The surface this binder covers is a patch of β-strands and neighbouring loops on a pilus assembly protein from Acidobacteriota. The binder is a 119-residue nanobody.

Target sequence: MEFLLSIMTVMFVLFWMWEGTMVVYTYSVLSDSAKEGVRYAMVHGPGNSNCSGPAPSTSSACPDPSADNVAAVVKDYAGYSFHNLSAMQVAVSYPDSTNAASNRVRVVVNYDFVPYIKLPWNPPHLKAVADGRVVN

Starting nanobody: QVQLQESGGGLVQAGGSLRLSCAASGSTDGIGPMGWYRQAPGKLRELVAAINREGKTNYADSVKGRFTISRDNAKNTVYLQMNSLKAEDTAVYYCNAYYEDYYYAATYWGQGTQVTVSS

A model of the two together, with the target as the first chain:
């Protein structure tokens, strides 16, 4: 009885450590994917013929005014790392209203963590953020 | 969650005016930038006007001087005053809003409202 309870306790701890490691790994991939999205957005301002985001009044309209291409870059980067991409959402914003050079771009990646092992917990909502400024 | 409801679209003669409204409901404290986009049949969706929380505006060249975007932060409502309407302005107009709090961020879209300008 005592030996069996000790083994069950050890196995329970190992499963929790595994899920914890997976949460940290998942967050790292989300953070890296958000940064990749920002890198794309930084060079796809109004000076680029394939620009993404809300172009200023003084520039031609971007082919991608809602920045769907930025979101696609994020999802493509993350797509090989997750077992459930449908739990991933990408939000792109331009806090200064336009994608003009030196204006801010912000990429947020949301992921409702999907556990690998069924444990008695509420899996966390993960949010990774990257910020940058448009260069081009 | 945020829900956007557009209103004010319709049929108007060239040279006329319309005022579009987009009211945000739900968890509205985290709403930042809001804007208006339009999509004409057979064309890509384009930005018409955007406004951030501080009131800084951006307009497409095709509407500059004719359209005015404004917002009421207390009501979480954005308005698009469209003056001197042309046949080229005929499209479905969509409202969007960016929401962010400490835990979550998303862009929300309305269902769209039809604006038709007759010559």
């Amino acid at each position: 009885m005592e030996f069996l309870l000790s083994i069950m306790t050890v196995m329970f701890v190992l499963f929790w450590m595994w899920e914890g490691t997976m949460v940290v790994y998942t967050y790292s991939v989300l953070s890296d994917s958000a940064k990749e999205g920002v890198r794309y957005a930084m060079v796809h301002g109004p000076g680029n013929s394939n620009c993404s985001g809300p172009a200023p009044s003084t520039s031609s309209a971007c082919p991608d005014p809602s920045a769907d291409n930025v979101a696609a870059v994020v999802k493509d980067y993350a797509g090989y790392s997750f077992h459930n991409l449908s739990a991933m959402q990408v939000a792109v914003s331009y806090p200064d209203s336009t994608n003009a050079a030196s204006n801010r771009v912000r990429v947020v990646v949301n992921y409702d963590f999907v556990p690998y092992i069924k444990l008695p917990w509420n899996p966390p909502h993960l949010k990774a953020v990257a910020d940058g400024r448009v260069v081009n | 969650q945020v829900q956007l409801q557009e209103s004010g679209g319709g049929l108007v003669q060239a040279g006329g005016s319309l005022r579009l409204s987009c009211a945000a409901s739900g968890s509205t404290d985290g709403i930042g930038p809001m804007g208006w986009y339009r999509q004409a049949p057979g064309k890509l969706r384009e930005l018409v006007a955007a406004i951030n929380r501080e009131g800084k505006t951006n307009y497409a060249d095709s509407v500059k001087g004719r359209f005015t975007i404004s917002r009421d932060n207390a009501k979480n409502t954005v308005y698009l005053q469209m003056n001197s309407l042309k046949a080229e302005d005929t499209a479905v107009y969509y409202c969007n809003a960016y929401y962010e709090d400490y835990y979550y961020a998303a862009t929300y879209w309305g269902q769209g409202t039809q604006v038709t300008v007759s010559s």

Residues are numbered sequentially along each chain, not by an antibody scheme. At the start, the nanobody's CDR3 lies along the strands, with its E100 forming salt bridges to target R106 and K127, while CDR2 hydrogen-bonds to the loops around target S57 and S97. Every structure and binding outcome here is computed, and none is measured in an experiment. Each variant makes replacements in the incumbent, the best nanobody so far.

Does the Y98F variant hold onto the target as well as the starting design?

Prediction: No, it holds on less well. This CDR3 ring rests against target A91 and S93 with or without its hydroxyl, so the local contacts do not explain the decline. Elsewhere, framework W109 loses its contact with target S66. The starting design remains the incumbent.

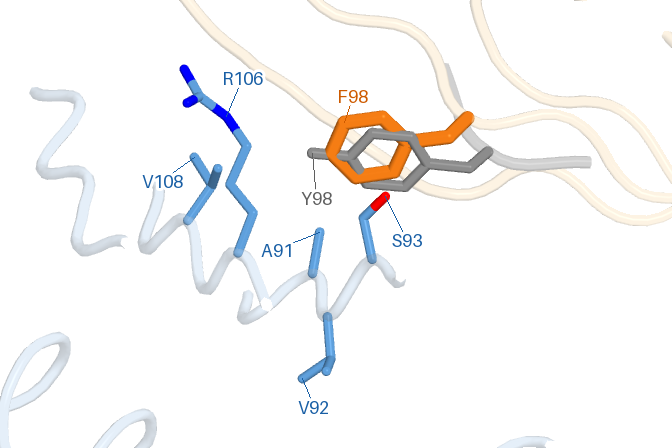
Y98F beside target A91, S93 and V108, with the old side chain gray, the new one orange and target residues blue. These views use one predicted model apiece and draw its polar contacts as dashes; the description keeps to bonds found in a majority of the models.

What happens to binding if K56R/Y59F is introduced?

Prediction: Binding decreases, and the incumbent stays. In CDR2, position 56 keeps its backbone hydrogen bond to target S97, but position 59 loses its backbone bond to target S57 and now only grazes it. That loss may contribute, though the two replacements are not separated here.

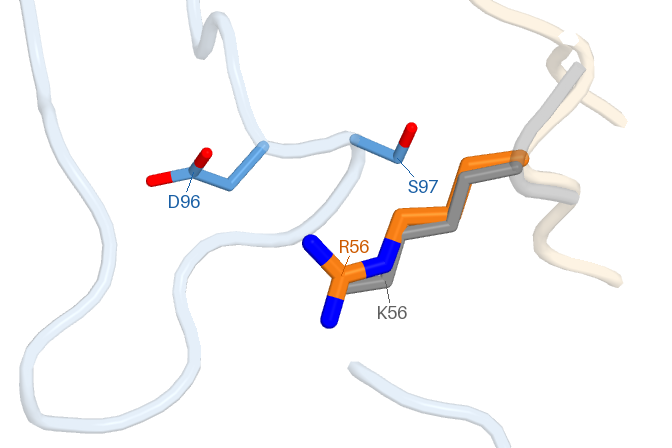
K56R beside target D96 and S97.

Does Y98F/T107Y strengthen, weaken or preserve binding?

Prediction: It strengthens binding, by this estimate. In CDR3, F98 still rests on target A91 and S93. Where T107 only brushes target A91 and V92, Y107 hydrogen-bonds to the backbones of target A55 and V92 and lies against A55, P56 and S93. The nanobody shifts: its P33 meets target P95, its Y37 moves from target P65 to P56 and S57, and its L47 and N58 lose contacts with target P54 and A55, respectively.

Since Y98F alone does worse, the gain points to T107Y, whose larger side chain plausibly bridges loop and strand. Both replacements enter the incumbent.

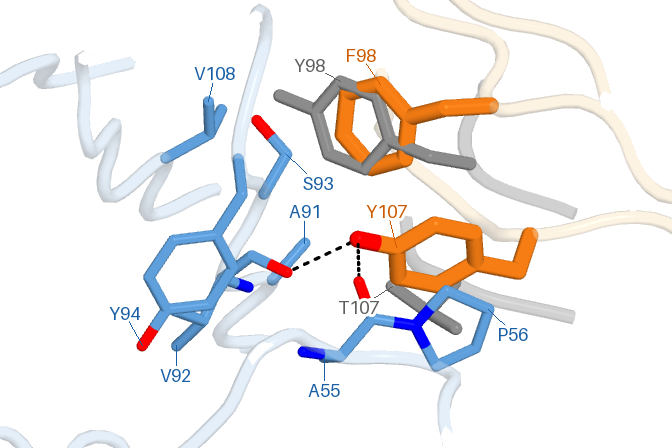
T107Y and Y98F among target A55, P56, A91, V92 and S93.

With K56S, does the nanobody hold on as well as before?

Prediction: No, it holds on far less well. In the incumbent's shifted pose, K56 of CDR2 hydrogen-bonds to target N103. Serine makes no lasting contact with the target, probably because it is too short to reach. K56 stays.

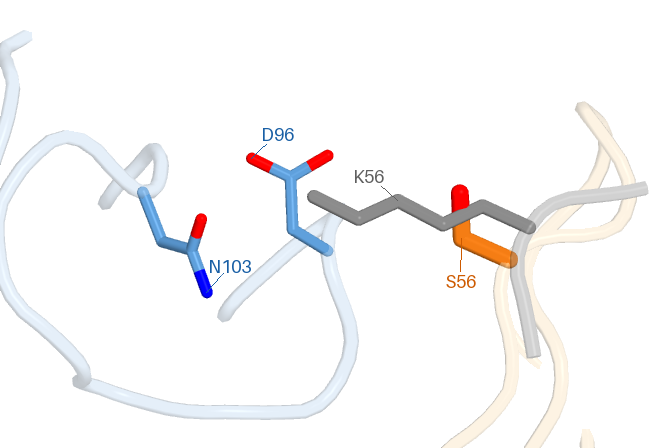
K56S beside target D96 and N103.

Suppose Y102A/Y107M is introduced. What happens to binding?

Prediction: Binding decreases sharply, and the variant has no reliable placement on the target. In the incumbent, Y102 of CDR3 lies against target H125 and hydrogen-bonds with it, while Y107 spans loop and strand. Both rings go at once, so either loss could be responsible. Neither replacement is kept.

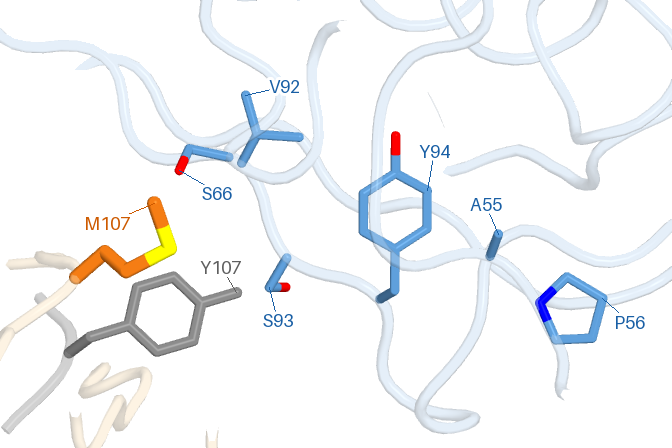
Y107M near target A55, P56, V92 and S93.

Is E54V/Y107F expected to strengthen, weaken or preserve binding?

Prediction: It weakens binding greatly, leaving the pose uncertain and the incumbent in place. Phenylalanine lacks the hydroxyl with which binder Y107 can bond to the target backbone. Valine removes a CDR2 negative charge that sits at the edge of contact with target R104. Either change could matter.

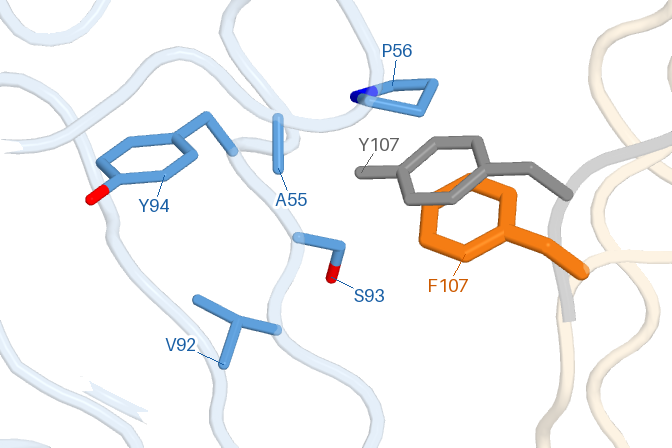
Y107F near target A55, P56, V92 and S93.

Does the A105M variant keep the incumbent's grip?

Prediction: No, its grip is much poorer, and no dependable pose emerges. A105 of CDR3 sits directly against target V108 on the strand surface, where methionine probably has too little room. The alanine stays.

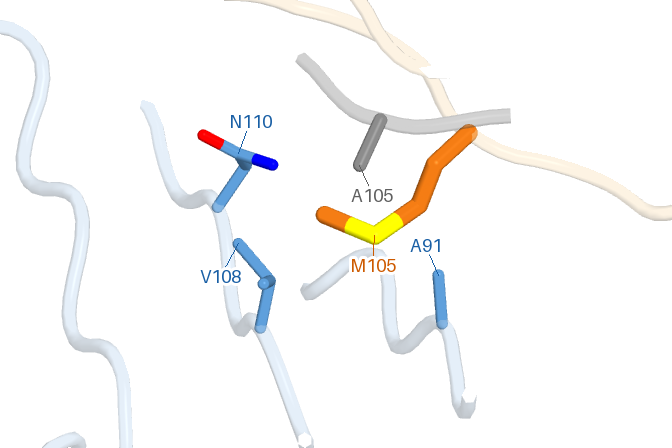
A105M beside target A91, V108 and N110.

What happens to binding with Y107L alone?

Prediction: Binding falls steeply, and the complex cannot be modelled with confidence. Leucine is hydrophobic, but it has neither a flat ring to lay against target P56 nor a hydroxyl for the backbones of target A55 and V92. Hydrophobicity alone appears insufficient, and Y107 stays.

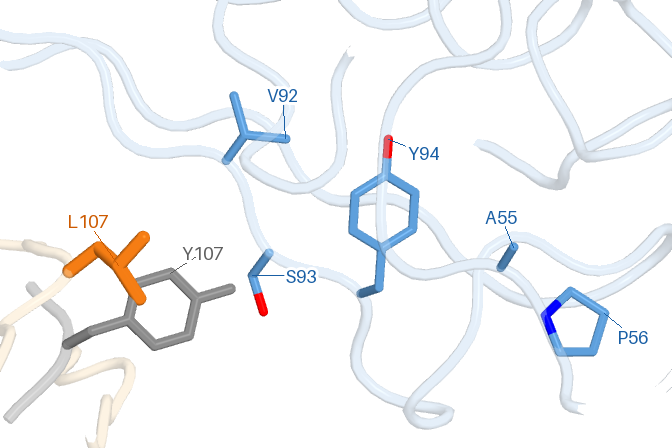
Y107L near target A55, P56, V92 and S93.

What is the best estimate for E54Q/N96I: stronger, weaker or unchanged binding?

Prediction: Much weaker, with no trustworthy pose. In the incumbent, E54 of CDR2 only skims target R104, and N96 of CDR3 only skims target P56. Such light contacts do not explain so large a loss. The pair is dropped.

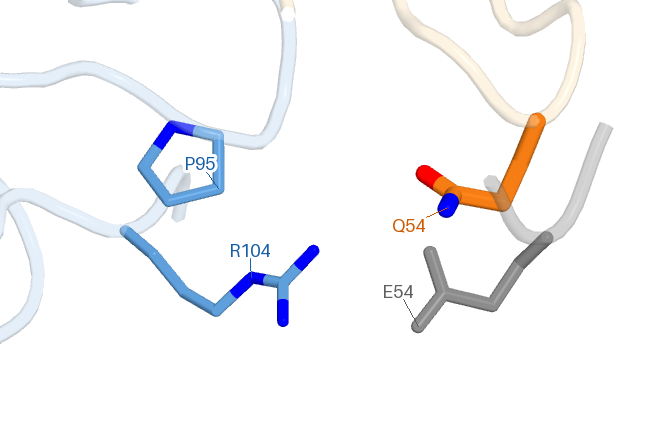
E54Q beside target P95 and R104.

Does the Y107Q variant hold onto the target as well as the incumbent?

Prediction: No, it holds on far less well, and its position is unresolved. Glutamine can form hydrogen bonds, but is shorter than tyrosine and has no ring. Together with the leucine result, this suggests that the site between target A55 and V92 needs reach, a broad face and a polar tip together. Y107 is retained.

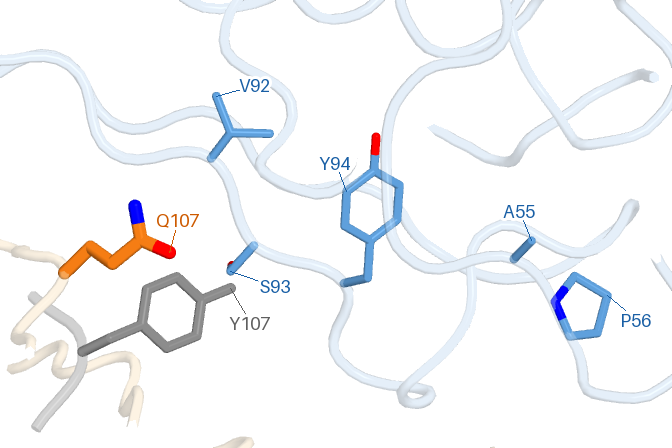
Y107Q near target A55, P56, V92 and S93.

If Y104I is introduced, what happens to binding?

Prediction: Binding increases. Y104 of CDR3 makes only glancing contact with target Q89 and N110, and isoleucine just brushes N110, so no new contact accounts for the gain. A β-branched residue may favor an extended backbone here, though that is conjecture. Y104I joins the incumbent.

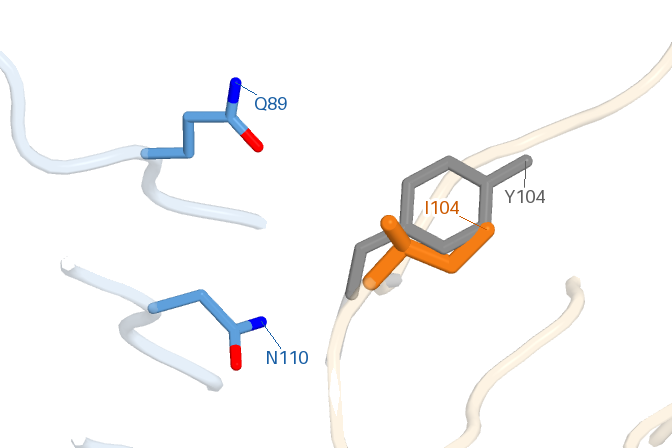
Y104I beside target Q89 and N110.

Would P33S/Y102H strengthen, weaken or preserve binding?

Prediction: It weakens binding severely, by this estimate, and yields no convincing pose. In the incumbent, P33 of CDR1 rests on target P95, and Y102 of CDR3 on target H125 and K127. Both replacements are smaller and more polar and may erode this packing, but their shares are unknown. The incumbent stands.

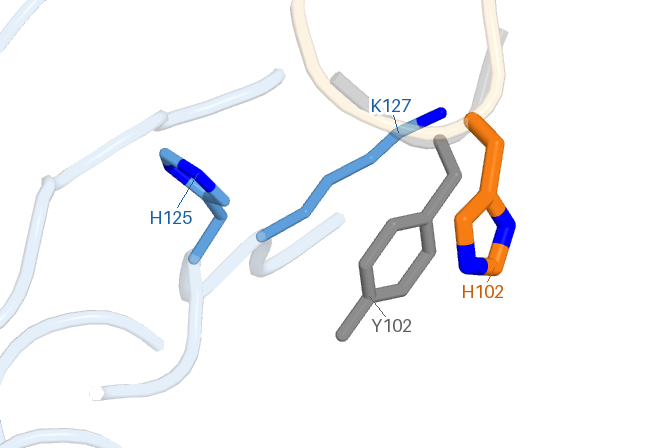
Y102H beside target H125 and K127.

Does the N52A variant still hold on as well as before?

Prediction: Yes, and even better. This CDR2 position trades a hydrogen bond to the backbone of target P95 for close contact with target D96, and binder K56 regains a backbone bond to target S97. A smaller side chain may let the loops settle together, even though binder E54 now approaches the like charge of target D96. N52A is carried forward.

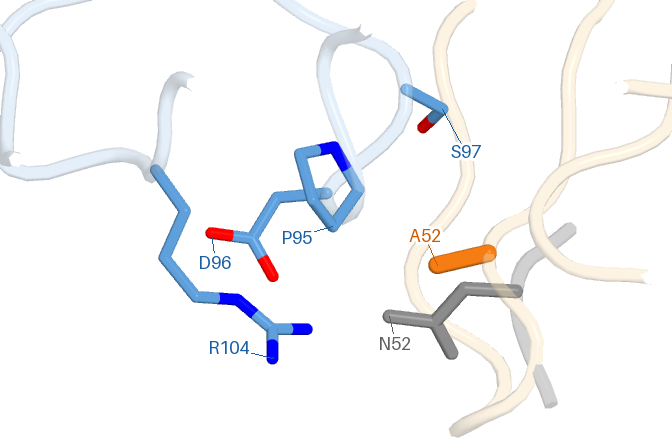
N52A beside target P95, D96 and S97.

What does introducing A52G/Y59F do to binding?

Prediction: Binding increases. G52 gives up alanine's contact with target D96 and only lightly meets target P95 and S97. Binder position 59 has no persistent contact before or after, and binder Y107 loses its bond to target A55. These contacts do not explain the gain, and neither replacement can be credited alone. Both enter the incumbent.

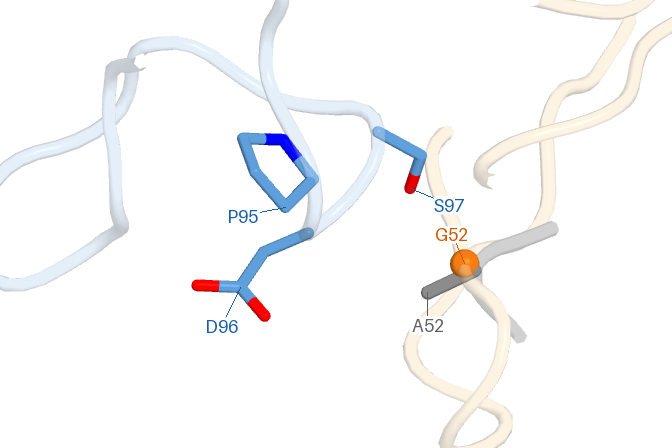
A52G beside target P95, D96 and S97.

Is binding stronger, weaker or preserved with K56N/Y102R?

Prediction: Far weaker, by this estimate. Binder N56 hydrogen-bonds to target D96 but lacks the bonds K56 makes to target S97 and N103. Binder R102 keeps a backbone bond to target H125 but loses tyrosine's further bonding there and its packing against H125 and K127. Its positive charge may also sit poorly near that lysine. Binder E100 parts from target V108 as well. Either replacement could drive the loss, and neither is kept.

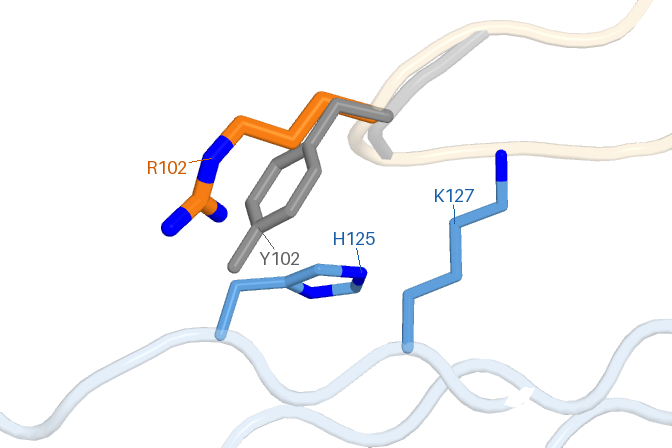
Y102R beside target H125 and K127.

Does the F98I/Y103V variant hold on as well as the incumbent?

Prediction: No, it holds on far less well and cannot be placed reliably. In the incumbent's CDR3, F98 covers target A91 and S93, while Y103 lies against target H125 and bonds to it through the backbone. Smaller, branched side chains may fail to cover these surfaces, though neither is tested alone. The incumbent is unchanged.

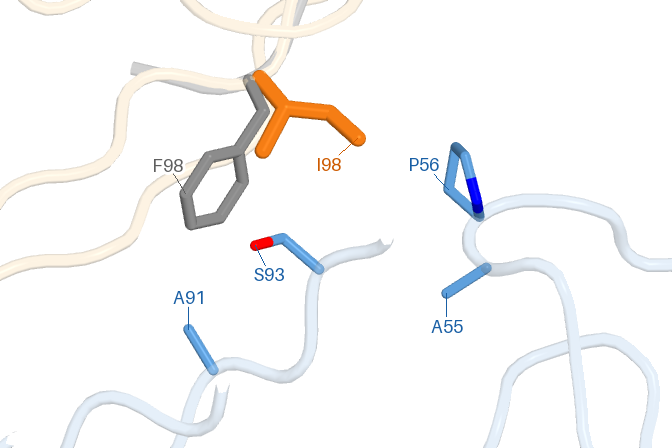
F98I, with the variant laid onto the earlier design's pose, near target A55, P56, A91 and S93.

The best design overall carries N52G/Y59F/Y98F/Y104I/T107Y and is predicted to bind far better than the starting nanobody.

Final sequence: QVQLQESGGGLVQAGGSLRLSCAASGSTDGIGPMGWYRQAPGKLRELVAAIGREGKTNFADSVKGRFTISRDNAKNTVYLQMNSLKAEDTAVYYCNAFYEDYYIAAYYWGQGTQVTVSS

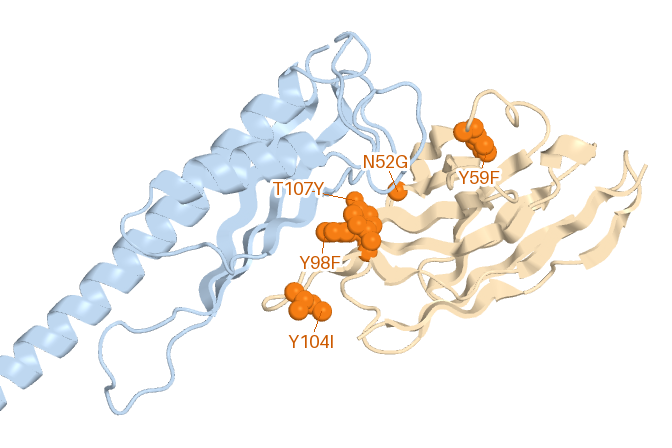
The whole final complex, with the target pale blue, the binder pale orange and side chains that differ from the start as orange spheres.

Against this target, the predictions favor a CDR3 that lies along the strands and reaches the adjoining loop. The clearest preference is for tyrosine at binder position 107, resting on target A55, P56 and S93 and bonding to the backbone of V92. Binder position 105 appears to need a small side chain over target V108, and isoleucine serves better than tyrosine at 104. The best design also keeps aromatic rings at 98, over target A91 and S93, and at 102 and 103, around target H125, although these rings are removed only in paired replacements. Its E100 pairs with target R106 and K127, but is never varied.

In CDR2, the predictions favor a small residue at 52 and a lysine at 56 that reaches target N103. Binder P33 against target P95 and binder E54, which ends up in a salt bridge with target R104, seem worth keeping, again on paired evidence only. The changes most clearly disfavored are adding bulk at binder position 105, shortening the lysine at 56, and replacing the tyrosine at 107 with a side chain that is only hydrophobic or only polar.